# Mutating a minibinder against a molybdopterin synthase subunit

The target was the molybdopterin synthase sulfur carrier subunit from *Pyrenophora tritici-repentis*.

Target sequence: MAPGKAPAGHFSILYFAAASTFTGKTSEHLPAPVRARHVFTMLEERYPGIGDKVLSSCAVTVNLEYVDIGEEDAEQQIEEGDEVAIIPPVSSG

Starting binder sequence: SRAKLRFLRNTHAGAVQDQAKMIAAFIAAEGKESGEQRAEDMYLIIKNAQIIVKLGEAIRKEEIKIANQ

Modelled complex:
Amino acid sequence: MAPGKAPAGHFSILYFAAASTFTGKTSEHLPAPVRARHVFTMLEERYPGIGDKVLSSCAVTVNLEYVDIGEEDAEQQIEEGDEVAIIPPVSSG
Amino acid sequence: SRAKLRFLRNTHAGAVQDQAKMIAAFIAAEGKESGEQRAEDMYLIIKNAQIIVKLGEAIRKEEIKIANQ
């Protein structure tokens, strides 16, 4: 089994569903620390268009805890070794 | 809020659907991937299952919050 394995100074990010399709990855390691709201900025820089196409409608977890990026939780700091998940909603029918 | 509840329910439904797809793909890829890739795919399946549980908890919390208005 592959446990969380971010190198020193990095956090892990997991991409599900449309997030995985858009990035072409299931996971990667990104520099820490960073505030939760700035994760979206970091992703937009790496994957132009991801904000509008994926992130605007996704749920975000940090270490399996739901984080409301549009609220007070956006001030939460993502530390090295943390694990962030990007979870888009079901496709509309 | 009801908008938040709807958002959480849609996200939960998507995660459940994705779980089924990931498991099916995992099974279909047996014998076609490296052991490292197999382990990583399994890690994500397990993580998604944990996320489904957490979304259920968030939904129940929001339902209680609305009921107490």

All structures and binding outcomes described here were predicted by computation, and none was measured in an experiment.

## 1. Ala13→Phe + Gly14→Val + Tyr43→Arg + Lys54→Tyr

In the binder's first helix, Ala13 and Gly14 grazed target Val90, with Gly14 also near Pro89. In its second helix, Tyr43 lay against target Ala2, Pro3 and Glu83 and hydrogen-bonded to the last. Binder Lys54 rested on target Leu64 and formed a salt bridge with Glu65.

Predicted affinity fell sharply, and the starting sequence remained the parent, the best design so far. The mutant could not be placed reliably on the target. Crowding near the target's Val90 loop or loss of the polar pairings could have been responsible, but the four mutations were not separated.

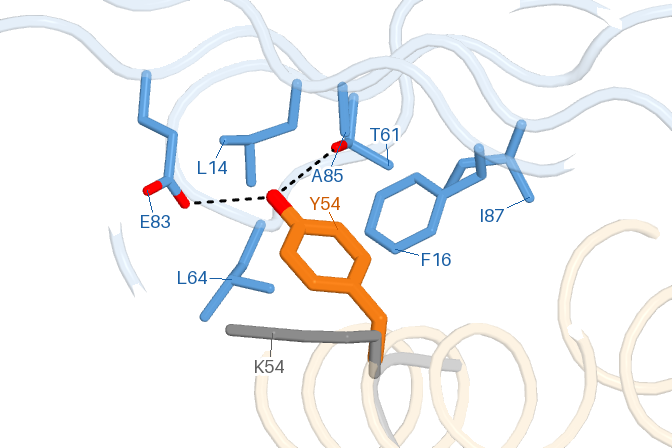
Lys54→Tyr with the parent superimposed, showing the old side chain in gray, the new one in orange and target residues, including Thr61, Leu64 and Glu83, in blue. The close-ups each come from a single predicted structure, whose polar contacts are dashed; the description keeps to bonds found in a majority of the models.

## 2. Asn10→Tyr + Ala39→Tyr + Asn48→Phe + Gln50→Trp

Asn10, in helix 1, shared a backbone-to-backbone hydrogen bond with target Val90. In helix 2, Ala39 brushed the target's first two residues, Asn48 touched its Phe16 and Gln50 its Leu64.

This design ranked lower and was set aside. Phe48 and Trp50 kept the same partners, but Tyr10 lost the hydrogen bond and Tyr39 found no lasting contact. The aromatic rings apparently added bulk without improving the fit, though no single one could be blamed.

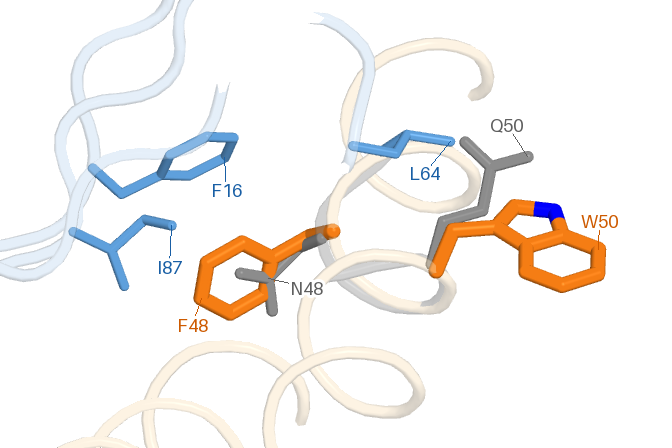
Asn48→Phe + Gln50→Trp beside target Phe16, Leu64 and Ile87.

## 3. Asn10→Arg

Binder Asn10, the backbone partner of target Val90, was next mutated alone. Predicted affinity was essentially unchanged, and the parent was retained.

Arg10 made the same hydrogen bond, while a few packing contacts shifted elsewhere. A bond between main-chain atoms can survive a change of side chain provided the backbone stays in place, which probably explained the tolerance.

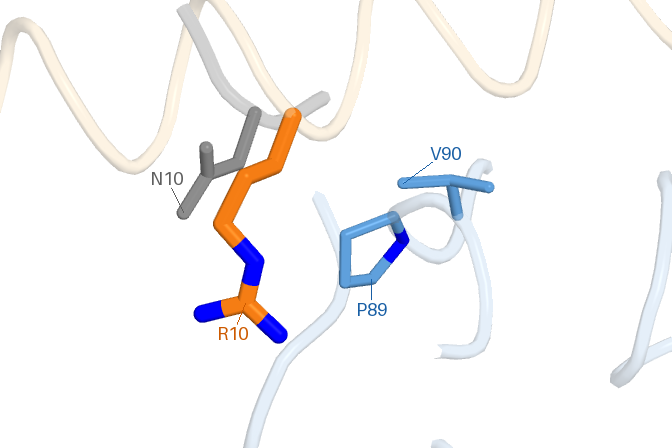
Asn10→Arg beside target Pro89 and Val90.

## 4. Lys4→Glu + Asn10→Trp + Gly14→Met + Glu40→Asp

In helix 1, Lys4 lightly touched target Tyr66, while Asn10 bonded to the target's Val90 loop and Gly14 skimmed it. Glu40, in helix 2, hydrogen-bonded to target Ser27.

The design was predicted to bind far more weakly and was discarded. No dependable binding geometry emerged. As in design 1, binder Gly14 had acquired a side chain, suggesting limited room there, although the charge reversal, bulky tryptophan or shortened acid could also have mattered.

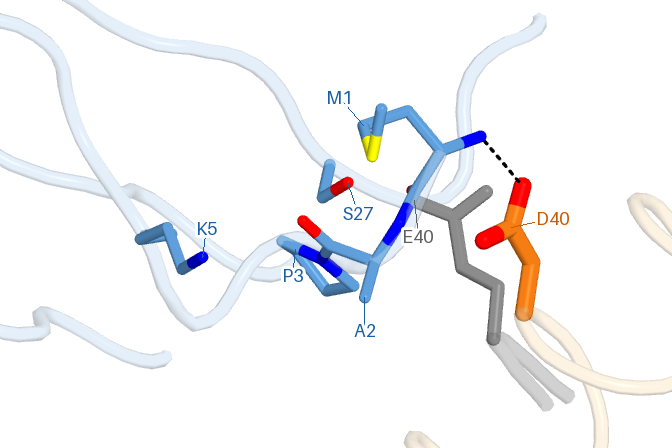
Glu40→Asp with target Met1, Ala2, Pro3, Lys5 and Ser27.

## 5. Ala58→Glu

Ala58, in binder helix 2, had no persistent contact with the target. With glutamate there, the design ranked level with the parent and was not adopted.

Glu58 reached target Tyr66, as did binder Lys54 and Leu55. However, binder Phe7 left that ring, and Lys47 and Lys54 lost their packing against target Leu64. The gains and losses may have cancelled.

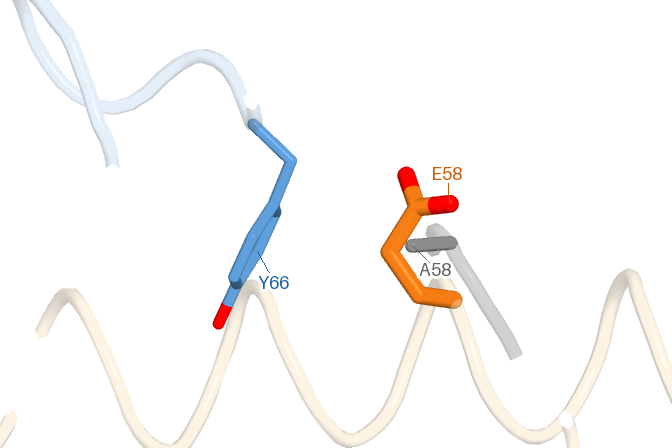
Ala58→Glu beside target Tyr66.

## 6. Thr11→Pro

Thr11, in helix 1, sat against Ala59 and Ile87 on the target's strands. Predicted affinity rose greatly with proline, and this design became the parent.

Pro11 kept both partners. Binder Asn10 now packed against target Pro89, Gln17 hydrogen-bonded to the backbone of target Ser91, and Leu44 reached target Phe16, although Phe7 gave up some packing. Proline usually disrupts helices because it lacks a backbone NH. Here its compact, nonpolar ring may have suited the hydrophobic patch better than threonine's hydroxyl, or adjusted the helix to follow the target's loop more closely.

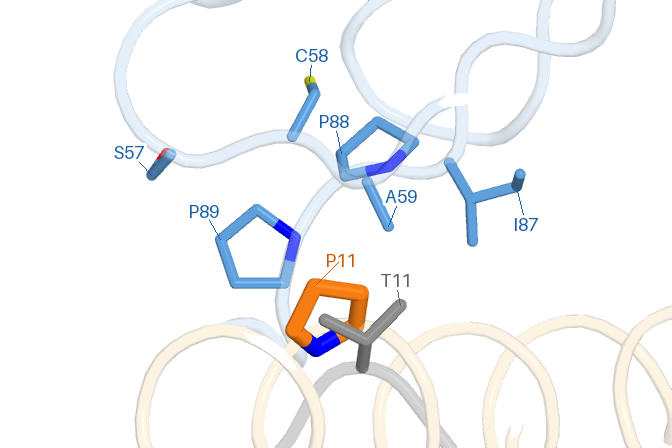
Thr11→Pro among target residues including Ala59, Ile87 and Pro89.

## 7. Lys47→Ala

Lys47, in helix 2, lay across target Leu14, Leu64 and Glu83, forming a salt bridge with the glutamate. Truncating it made little difference to predicted affinity, and the parent kept its lysine.

Ala47 lost the salt bridge and scarcely reached the leucines. Elsewhere, binder Lys4 gained packing on target Tyr66 and a salt bridge with target Glu72. Either these compensated, or Lys47 contributed less than its contacts suggested.

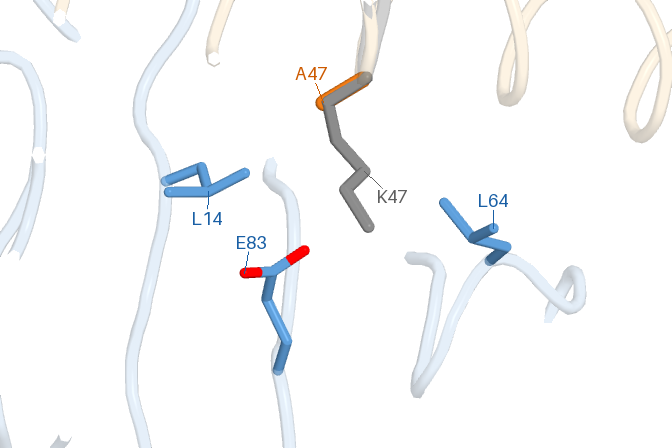
Lys47→Ala with target Leu14, Leu64 and Glu83.

## 8. Ala58→Glu

In the Pro11 parent, binder Ala58 just reached target Tyr66. Glutamate was again expected neither to help nor to hurt, and the parent stood.

Glu58 packed against the ring but lay close to the like charge of target Glu65, whose salt bridge with binder Lys54 disappeared. An electrostatic cost may have offset the extra packing.

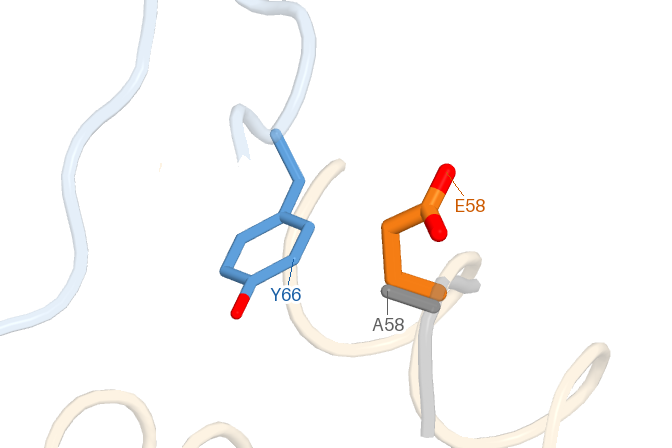
Ala58→Glu next to target Tyr66.

## 9. Ala20→Gly + Asp41→Glu + Lys47→Arg + Ala58→Glu

Ala20 in helix 1 and Asp41 in helix 2 had no stable target partners. Binder Lys47 spanned target Leu14, Leu64 and Glu83, and Ala58 grazed target Tyr66.

The combination ranked slightly higher, so all four mutations were carried forward. Arg47 preserved the lysine's packing and salt bridge, Glu58 leaned on target Tyr66, and Gly20 and Glu41 stayed out of the interface. Since Ala58→Glu alone had been neutral, the contacts did not reveal the source of this small gain.

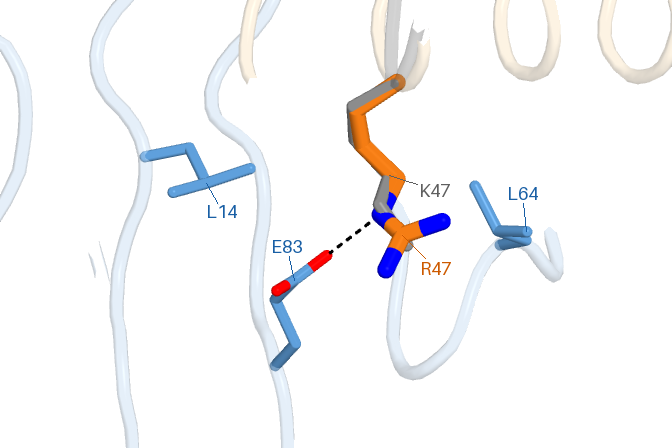
Lys47→Arg with target Leu14, Leu64 and Glu83.

## 10. Pro11→Tyr + Arg47→Asn + Lys54→Asn + Glu58→Ile

Binder Pro11 rested on target Ala59 and Ile87. Along helix 2, Arg47 and Lys54 paired with target Glu83 and Glu65, respectively, and Glu58 touched target Tyr66.

Predicted affinity was much lower, and the parent was kept. The model gave no trustworthy arrangement of the two chains. Tyrosine may have been too large for the proline's site, and the short, neutral asparagines could form neither salt bridge, but these effects could not be disentangled.

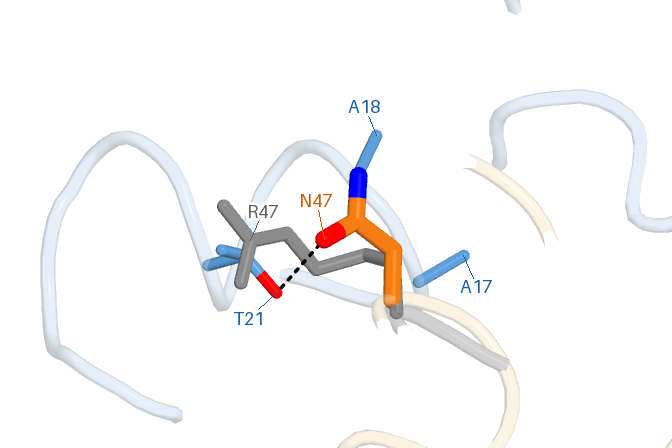
Arg47→Asn with the parent superimposed, shown with target Ala17, Ala18 and Thr21.

## 11. Ala13→Ile

Ala13, in helix 1, packed against target Val90 in this parent. Isoleucine was expected to hurt binding and was not retained.

Ile13 still touched the valine, but binder Gln17, a helical turn away, lost its own contact there and its hydrogen bonds to target Ser91. The larger, branched side chain probably displaced a useful neighbor, a cost that new contacts elsewhere did not repay.

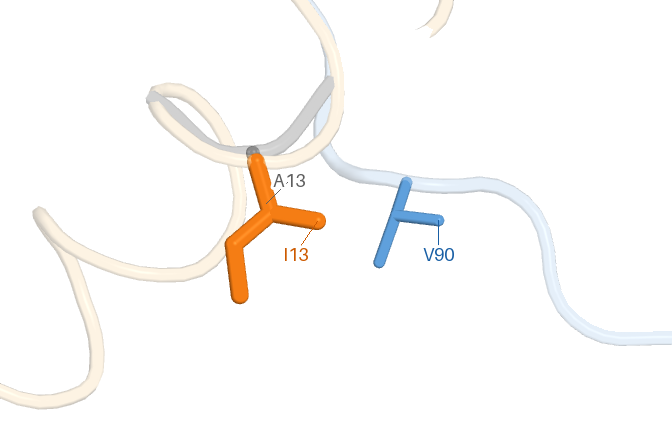
Ala13→Ile beside target Val90.

## 12. Glu36→Val + Glu40→Met + Tyr43→His + Gln50→Tyr

All four positions lay in helix 2. Glu36 touched target Met1, while Glu40 packed along the target's first three residues and hydrogen-bonded to its N-terminal backbone and Thr26. Tyr43 contacted target Pro3 and Leu14 and bonded to Glu83, and Gln50 met target Leu64.

The design ranked far below the parent and was dropped. Its placement on the target was uncertain. Methionine could not replace glutamate's hydrogen bonds, and histidine has a shorter reach than tyrosine, so lost polar contacts were one plausible cause.

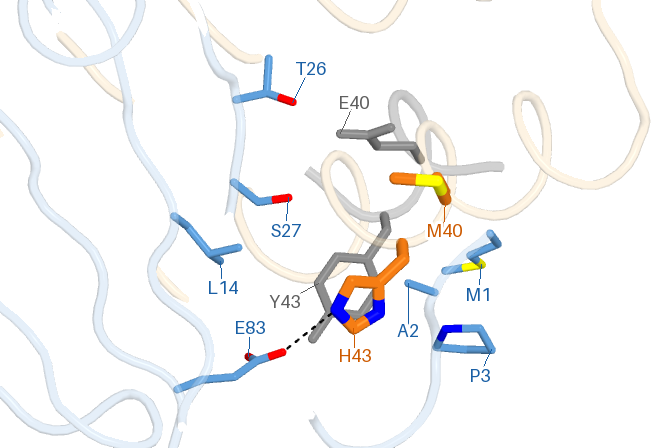
Tyr43→His + Glu40→Met among target residues including Pro3, Leu14, Thr26 and Glu83.

## 13. Gln17→Glu

Gln17, in helix 1, lay against target Val90 and hydrogen-bonded to Ser91, including its backbone. Predicted affinity fell when the amide became an acid, so glutamine stayed.

Glu17 kept the hydrogen bonds but no longer packed on the valine, and binder Tyr43 lost contact with target Leu14. Although the two side chains are similar in shape, a carboxylate is costlier to remove from water, which may have disfavored it beside a nonpolar residue.

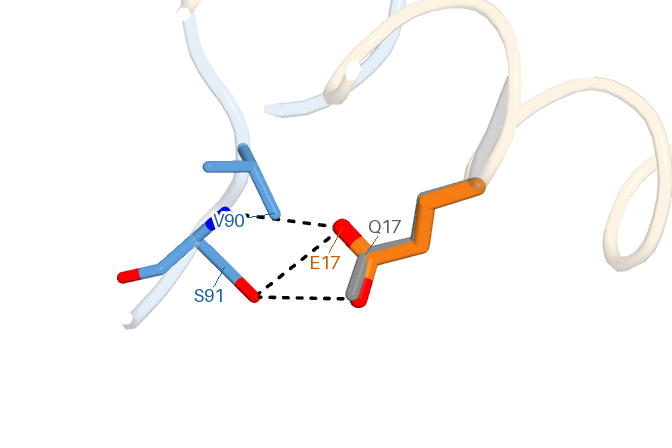
Gln17→Glu with target Val90 and Ser91.

## 14. Asp18→Trp

Asp18, in helix 1, sat against Ala17 in a target loop. The tryptophan mutant was predicted to bind much more weakly and was rejected.

No well-defined complex remained from which to read new contacts. The loss could be assigned to this one mutation, most likely because the large indole ring did not fit against the loop, though removal of the charge may have contributed.

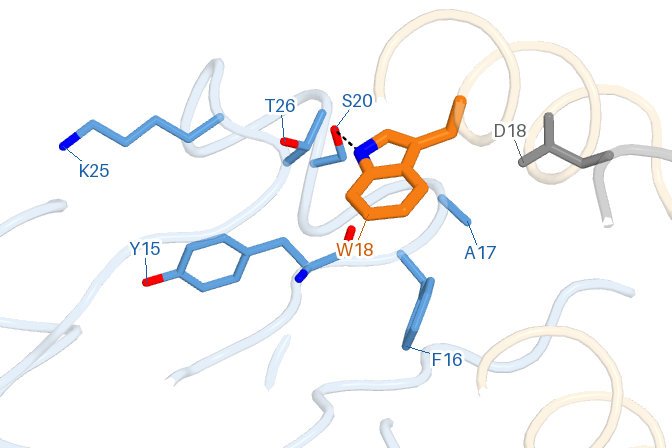
Asp18→Trp with the parent superimposed, shown with target residues including Tyr15, Phe16 and Ala17.

## 15. Gln50→Met

Gln50, in helix 2, rested on target Leu64. With methionine, the design was predicted to bind slightly more tightly and became the parent.

Met50 touched the same leucine, and binder Arg47 lost its packing on target Glu83 while keeping the salt bridge. With no new partner gained, the likely benefit was a better chemical match: a flexible, nonpolar chain now covered the leucine in place of an amide.

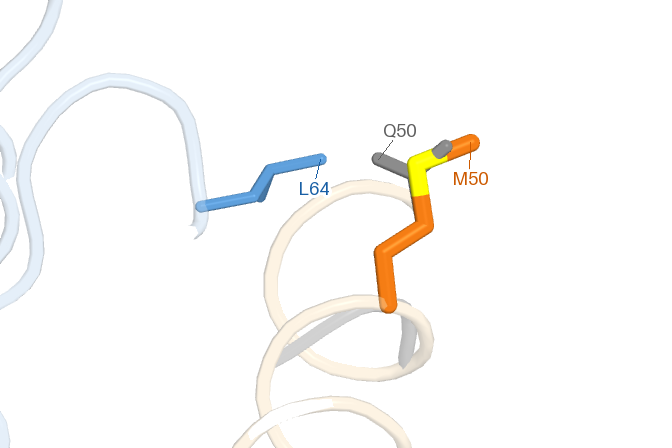
Gln50→Met beside target Leu64.

## 16. Asn10→Arg + Gln17→Glu + Asp18→Leu + Asn48→Leu

Binder Asn10 and Gln17 held the target's Pro89–Ser91 loop through packing and hydrogen bonds. Asp18 made only glancing contact with target Phe16 and Ala17, and Asn48 lay against that same phenylalanine.

Predicted affinity fell steeply, leaving the parent in place. The binder shifted on the target: Arg10 had no lasting contact, Glu17 touched target Val90 without bonding to Ser91, and Pro11 moved to target Tyr66. Both new leucines met target Phe16, but this hydrophobic packing apparently could not make up for the lost loop bonds. Gln17→Glu had been unfavorable alone, though its share here was unknown.

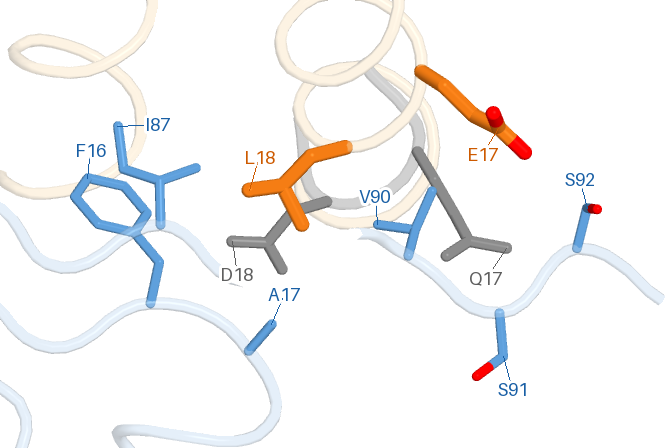
Asp18→Leu + Gln17→Glu among target residues including Phe16, Ala17, Val90 and Ser91.

## The final design and what the predictions favor

Design 15 was the best overall and ranked far higher than the starting binder. It carried Thr11→Pro + Ala20→Gly + Asp41→Glu + Lys47→Arg + Gln50→Met + Ala58→Glu.

Final binder sequence: SRAKLRFLRNPHAGAVQDQGKMIAAFIAAEGKESGEQRAEEMYLIIRNAMIIVKLGEEIRKEEIKIANQ

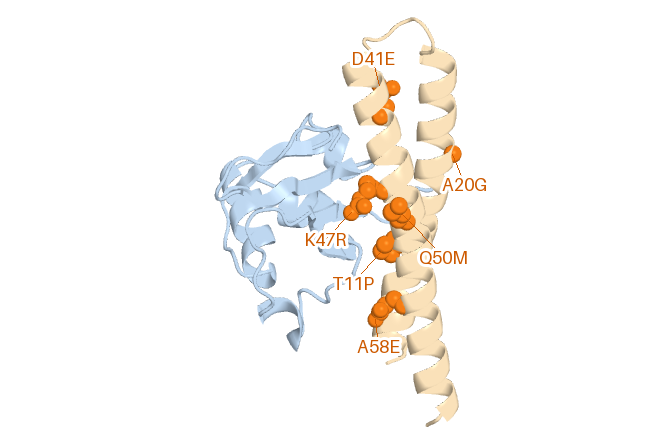
The final complex, with the target in pale blue, the binder in pale orange and the side chains that differ from the start as orange spheres.

On binder helix 1, the predictions favored a close fit to the target's strands and its Pro89–Ser91 loop. Proline at position 11, against target Ala59 and Ile87, gave the only large gain, and nearby the aromatic Phe7 covered target Ser57–Ala59. The loop was best served by a backbone hydrogen bond from position 10, a small residue at 13 and a neutral amide at 17.

On helix 2, they favored nonpolar packing bordered by polar pairs. Binder Leu44 and Ile51 together covered target Leu14, Phe16 and Ile87, although neither was varied, and methionine at 50 was slightly preferred over glutamine against target Leu64. Binder Tyr43 and Arg47 engaged target Glu83, and Lys54 paired with target Glu65. Position 47 tolerated alanine, however, so not every salt bridge was essential.

The predictions argued most directly against isoleucine at binder position 13, an acid at 17 and tryptophan at 18. Enlarging Gly14, introducing several aromatics at once and replacing the polar residues at 40, 43 and 54 also accompanied lower predicted affinity, but only in combinations, so those cautions are less certain.